The target is a HicB family antitoxin from a type II toxin-antitoxin system.

Target sequence: MKNEYTAVVKQEDDWWVGWIEEVPGVNCQEKTYEELKETLKITLKEALEFNRQDALTAAGSGYKEEKIAI

Its site combines a helical face with neighboring strands, both presenting a mixture of nonpolar and polar side chains. The binder is an antibody Fv with a heavy chain (HC) and a light chain (LC).

Starting design: VH: QVQLVQSGAEVKKPGASVKVSCKASGYTFTINYMHWVRQAPGQGLEWMGYIVITFDYKKYAQNFQDRVTMTRDTSISTAYMELSRLRSDDTAVYYCARAGGFGTYIRLLDYWGQGTTVTVSS VL: DIVMSQSPSSLSASVGDRVTITCKSSQSLYIKAFGKNFLAWYQQKPGKSPKLLIYWASTRESGVPDRFSGSGSGTDFTLTISSLQPEDFATYYCQQFLFPPTFGQGTKLEIK

A model of the two together, with the target as the first chain:
Amino acid sequence: MKNEYTAVVKQEDDWWVGWIEEVPGVNCQEKTYEELKETLKITLKEALEFNRQDALTAAGSGYKEEKIAI
Amino acid sequence: QVQLVQSGAEVKKPGASVKVSCKASGYTFTINYMHWVRQAPGQGLEWMGYIVITFDYKKYAQNFQDRVTMTRDTSISTAYMELSRLRSDDTAVYYCARAGGFGTYIRLLDYWGQGTTVTVSS
Amino acid sequence: DIVMSQSPSSLSASVGDRVTITCKSSQSLYIKAFGKNFLAWYQQKPGKSPKLLIYWASTRESGVPDRFSGSGSGTDFTLTISSLQPEDFATYYCQQFLFPPTFGQGTKLEIK
């Protein structure tokens, strides 16, 4: 299984800030780098689940999910 | 319409525990965060922590770390906060409050429960 | 932890007045990477829970009357009520929503 995403992270004054390149809206800030990594992971999981639920709601019934390789 | 409805008032003795419930409606409970904030009589607001409902992940304020437990039951859209080893200075109104969203919004509190009064006295 | 200080602690004003409440933080709430100030304002009426008024320092929450406005950046922020109404009697709190969230001590607004 490979579900890896690319985080952009930086330190701004007393804050570590970051976001996920591939998923708009996953933006976080924490006091430490380790806290930021954890928050980015959790927020990313939430965003992916939200996007999935939103897509399925829009499809209604009778849909099929298929994976598409890039 | 978003609603957060909390359990009723509690009177406890020092050393006991209290568990406050917060039932959510009007939004998708499982893709949000729930915070707990308390307010001692005549005083300001004190953040206690939050729980990420989807993944049962918790982050507690440092001064509550060893006494607070936050949980949820997604089958009934209800979050819980339990505070153990109660002291008289734990007397306060306890609020649940919903996060404003993901990421940069996770500590913005956009809807609040009505509050639960907990009185700790000998 | 970021300390939030409000001024004044209380004030009395008449219906129709313009009132101003200030909030100062012990460190900047502006994050350049996001272009945002992590500052919110809440209203709490007696016996009720807080209600969100303003976030990002100046963005009004849906349903909040236009007479409420927020301004400021960095460490200095202001809540303004342009024409005070009787229902605005309440305590007002500023909150920083970086981490850990902390609140100002409150400003009690009495009408009359």

All structures and binding effects described here are computed, and none is measured. Numbering runs sequentially along each chain, without an antibody scheme. Binder residues are marked HC or LC, and unmarked residues belong to the target.

At the start, the HC loops meet the helix around I42, E46 and F50 and reach the strand from N27 to E30. The LC loops cover strand residues including W15, V17 and W19. Each mutant is made from and compared with the reference, the best design so far.

## Mutant 1: HC position 32

The first substitution is N to G at position 32 in CDR-H1, where the asparagine only grazes E46. Taken on its own, it appears to favor predicted binding strongly, and the mutant becomes the reference.

The HC G32 backbone hydrogen-bonds to E46. HC I31 gains packing on E49, and HC Y33 and HC F55 on I42, although HC F55 leaves E46 and HC K59 loses its salt bridge to E30. Removing the side chain probably lets the loop settle against the helix.

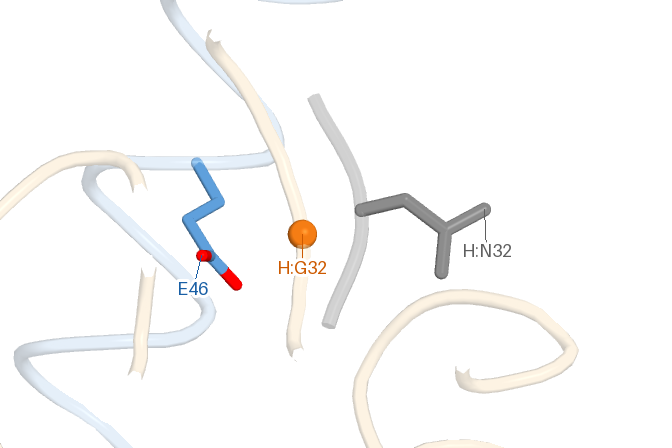
HC N to G at position 32 beside E46, with the old side chain gray, the new residue orange and the target blue. These views use one predicted model apiece and draw its polar contacts as dashes; the discussion ignores those that don't recur across predictions.

## Mutant 2: HC position 104

T to P at position 104 in CDR-H3 replaces a threonine that rests on N27 and shares a backbone-to-backbone hydrogen bond with it. By the model's reckoning, this mutant is a far weaker binder than the reference.

Proline keeps the packing but loses the bond, and HC Y33 and HC F55 come off I42. With no amide hydrogen and a constrained backbone, proline is probably unable to pair with the strand here.

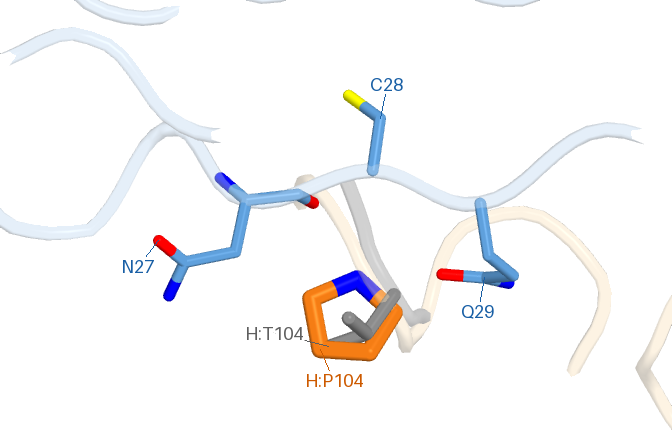
HC T to P at position 104, with N27, C28 and Q29.

## Mutant 3: LC position 99

In the reference, LC F99 of CDR-L3 makes only faint contact with W15 and E30. Predicted binding with F to H at position 99 improves, and the substitution is carried forward.

Histidine lies against W15. The LC L98 backbone gains a hydrogen bond to Q29, while HC R107 loses its bond to the Q29 backbone. The smaller, more polar ring may fit better between an aromatic and an acidic neighbor.

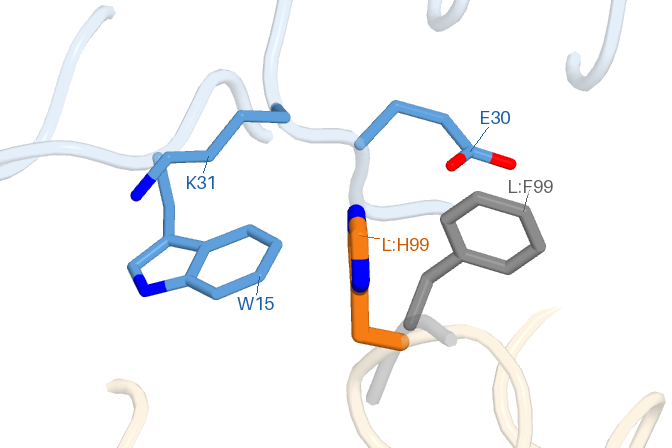
LC F to H at position 99, with W15, E30 and K31.

## Mutant 4: HC position 55

F to D at position 55 in CDR-H2 removes a ring that leans on I42 and K45. Computed affinity roughly matches that of the reference, which is retained.

Aspartate scarcely reaches either residue. The ring may contribute little, or a negative charge near K45 may offset the lost packing, though no salt bridge appears.

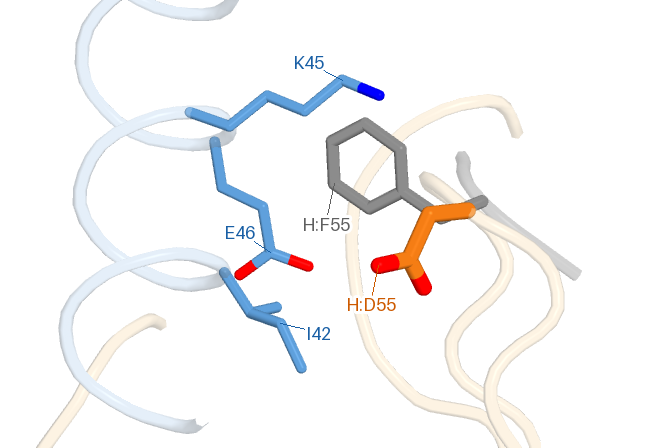
HC F to D at position 55, with I42, K45 and E46.

## Mutant 5: LC position 34

F to G at position 34 in CDR-L1 deletes a side chain that contacts V17, W19, N27 and C28. In isolation, the substitution appears to disfavor predicted binding strongly.

The mutant cannot be placed reliably on the target, so its contacts are unknown. Losing a ring that covers this much strand surface is the likely cause, perhaps compounded by glycine's flexibility.

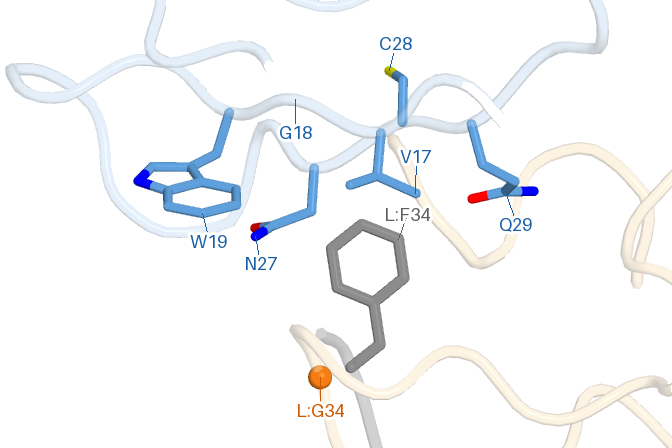
LC F to G at position 34, with V17, W19, N27 and C28.

## Mutant 6: LC position 38

F to Y at position 38 in CDR-L1 adds a hydroxyl to a ring lying against Q29. As modelled, the mutant is about as good a binder as the reference, and phenylalanine stays.

Tyrosine preserves the packing and adds a hydrogen bond to Q29. That bond may only repay the cost of taking both polar groups out of water.

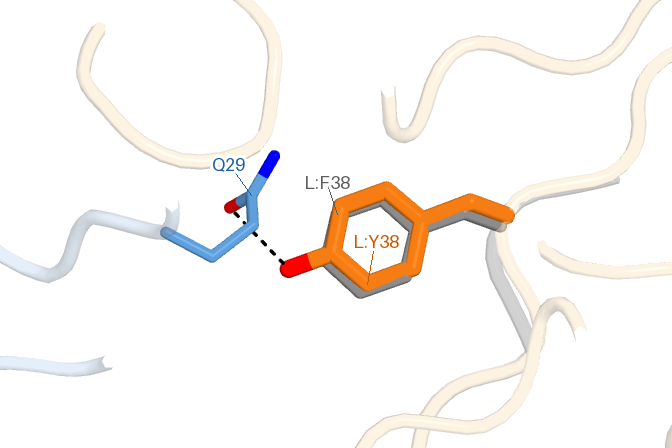
LC F to Y at position 38, with Q29.

## Mutant 7: HC position 54

In the reference, HC T54 of CDR-H2 just brushes E46. Predicted binding with T to M at position 54 improves, making this mutant the new reference.

Methionine extends across K45, E46 and E49. These charged residues have hydrocarbon stems, which probably offer a useful surface to a long, flexible, nonpolar side chain.

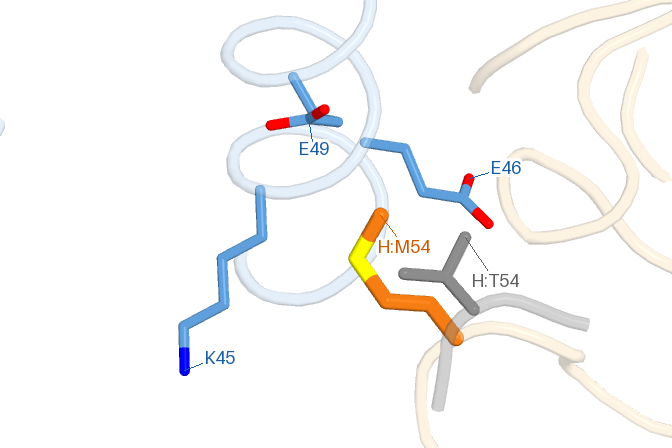
HC T to M at position 54, with K45, E46 and E49.

## Mutant 8: LC position 31

I to Q at position 31 in CDR-L1 puts a polar side chain where isoleucine meets W15. Computed affinity decreases relative to the reference.

Glutamine still contacts W15, but the neighboring LC K32 loses its backbone hydrogen bond to E12. The branched isoleucine may help hold the loop in position against the strands.

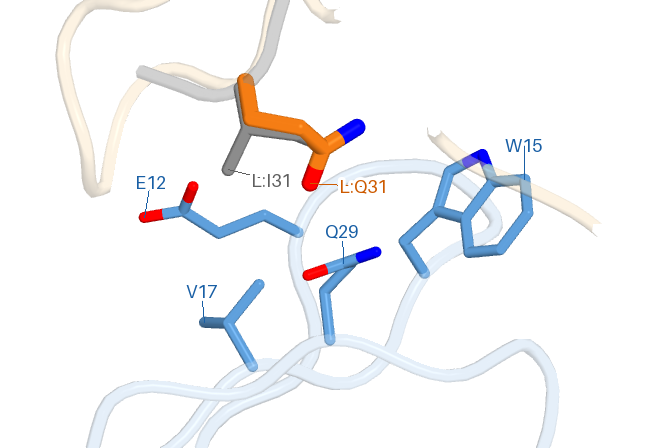
LC I to Q at position 31, with E12, W15, V17 and Q29.

## Mutant 9: LC position 31

I to V at position 31 shortens the same isoleucine on W15 by one carbon. Taken alone, this appears to disfavor predicted binding.

Valine loses the packing on W15 and only skims E12 and V17, while LC H99 gains contact with K31. Together with the glutamine result, this suggests that the position needs both reach and nonpolar character.

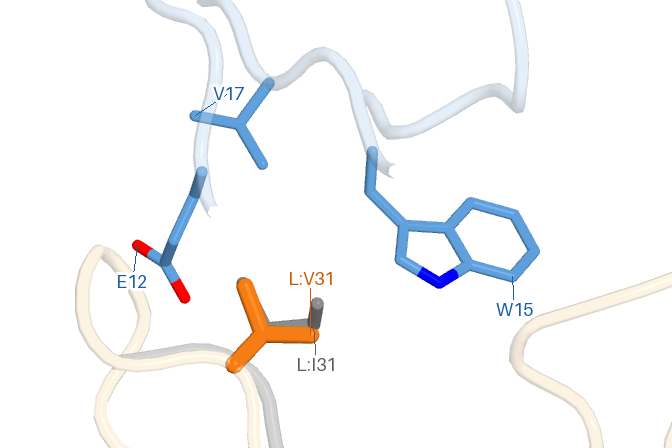
LC I to V at position 31, with E12, W15 and V17.

## Mutant 10: HC position 32

G to D at position 32 replaces the glycine whose backbone bonds to E46. By the model's reckoning, the mutant is a weaker binder than the reference.

Aspartate makes no lasting target contact, and the backbone bond is gone, although HC Y33 gains packing on E46. Asparagine and aspartate both trail glycine, suggesting that a side chain hinders the loop's approach. Repulsion from E46 may add to the cost for aspartate.

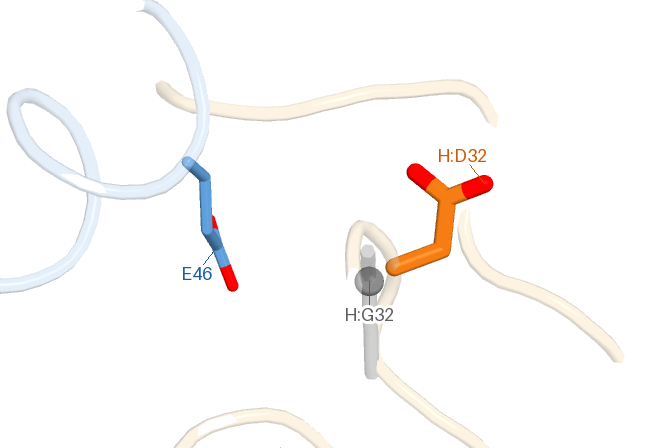
HC G to D at position 32, with E46.

## Mutant 11: HC position 103

HC G103 of CDR-H3 sits in light contact with N27, C28 and T43. Predicted binding with G to F at position 103 worsens sharply.

The ring finds contacts with G25, V26, T43 and A47. However, HC T104 loses its backbone bond to N27, HC M54 leaves K45, and LC A33 leaves V17. Bulk between strand and helix probably pushes the binder out of register.

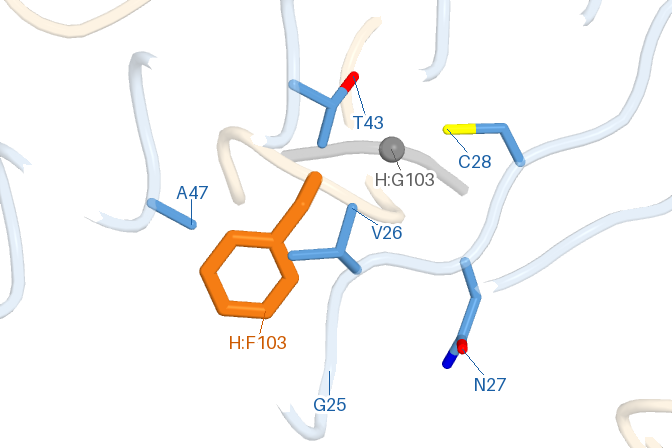
HC G to F at position 103, with G25, V26, N27, C28, T43 and A47.

## Mutant 12: HC position 107

R to F at position 107 in CDR-H3 replaces an arginine that forms a salt bridge with E30. Computed affinity falls far below that of the reference.

Phenylalanine finds no stable partner on the target, and LC A33 loses its packing on V17. The missing charge pair is the likely cause, since a neutral ring cannot complement the carboxylate.

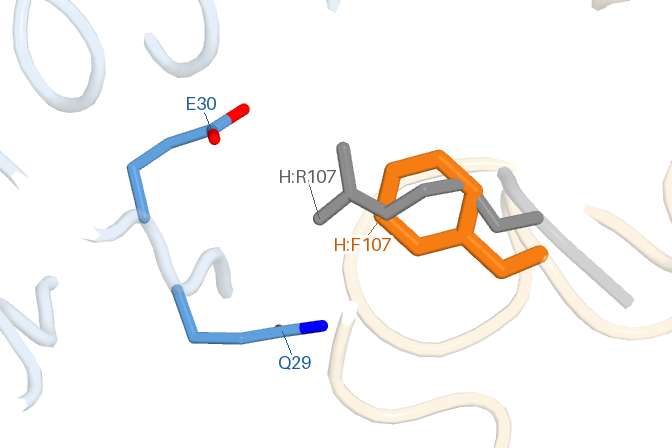
HC R to F at position 107, with Q29 and E30.

## Mutant 13: HC position 103

G to Y at position 103 introduces a hydroxyl-bearing ring where glycine grazes N27, C28 and T43. On its own, the substitution appears to disfavor predicted binding heavily.

Tyrosine rests on G25 in a shifted pose, with LC I2 meeting W15 and LC Q27 bonding to K31. As with phenylalanine, the backbone bond to N27 is lost, along with packing on K45 and V17. The shared losses point to size as the problem.

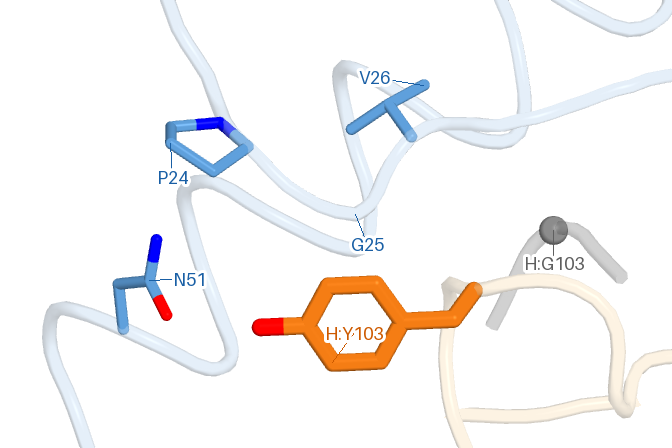
HC G to Y at position 103, with P24, G25, V26 and N51, and the old binder overlaid on the new pose.

## Mutant 14: HC position 102

F to L at position 102 in CDR-H3 replaces a ring nestled against E46, A47 and F50. The model rates the mutant about as good a binder as the reference, which is unchanged.

Leucine keeps E46 and A47 but gives up F50. Nonpolar coverage of the helix seems to matter more here than aromatic pairing.

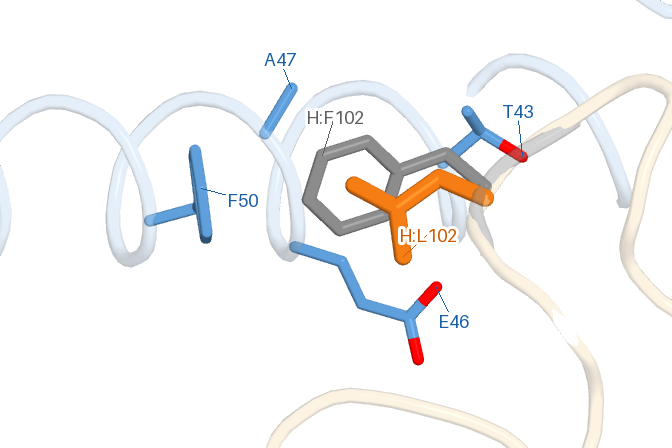
HC F to L at position 102, with T43, E46, A47 and F50.

## Mutant 15: HC position 102

F to Y at position 102 adds a hydroxyl to the same ring on E46, A47 and F50. Predicted binding holds, and the reference keeps phenylalanine.

Tyrosine retains these contacts and also reaches T43, without evident benefit. The position seems to tolerate varied large, mostly nonpolar side chains.

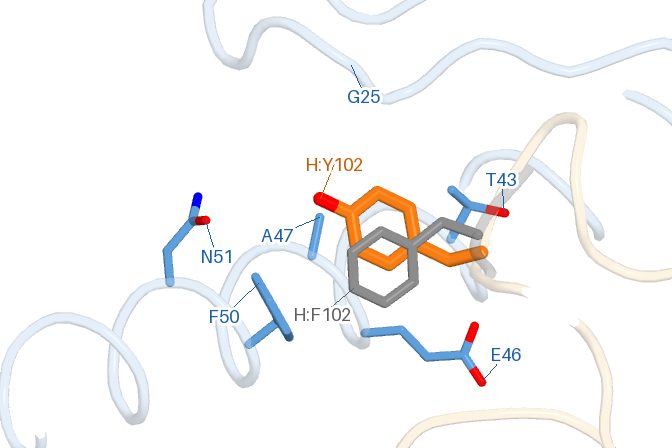
HC F to Y at position 102, with T43, E46, A47 and F50.

## The design and its site

The best design overall carries HC N to G at position 32, HC T to M at position 54 and LC F to H at position 99. It is predicted to bind far better than the start, and its interface is modelled with confidence.

Final design: VH: QVQLVQSGAEVKKPGASVKVSCKASGYTFTIGYMHWVRQAPGQGLEWMGYIVIMFDYKKYAQNFQDRVTMTRDTSISTAYMELSRLRSDDTAVYYCARAGGFGTYIRLLDYWGQGTTVTVSS VL: DIVMSQSPSSLSASVGDRVTITCKSSQSLYIKAFGKNFLAWYQQKPGKSPKLLIYWASTRESGVPDRFSGSGSGTDFTLTISSLQPEDFATYYCQQFLHPPTFGQGTKLEIK

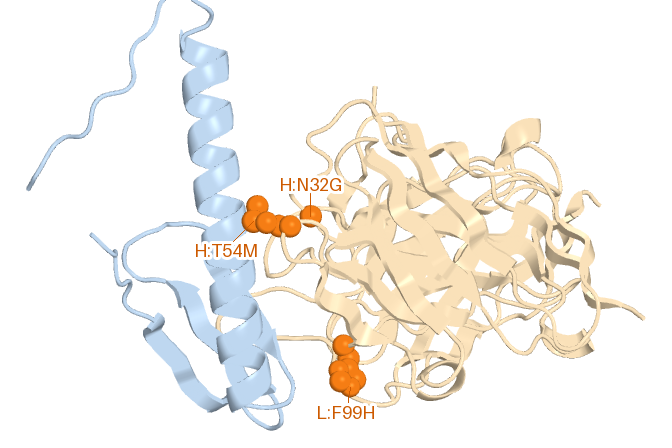
The whole final complex, with the target pale blue, the binder pale orange and the side chains that differ from the start as orange spheres.

On the strands, the predictions favor a large nonpolar ring at LC 34 over V17 and W19, isoleucine at LC 31 and histidine at LC 99 against W15, and a positive charge at HC 107 opposite E30. They also favor a backbone at HC 104 that can pair with N27. On the helix, they favor glycine at HC 32 for a backbone bond to E46, and a long nonpolar side chain at HC 54.

There is latitude at HC 55 (F or D), HC 102 (F, L or Y) and LC 38 (F or Y). The predictions argue against aromatic bulk in place of HC G103, proline at HC 104, asparagine or aspartate at HC 32, a shorter or polar residue at LC 31, and loss of the LC F34 ring or the HC R107 charge.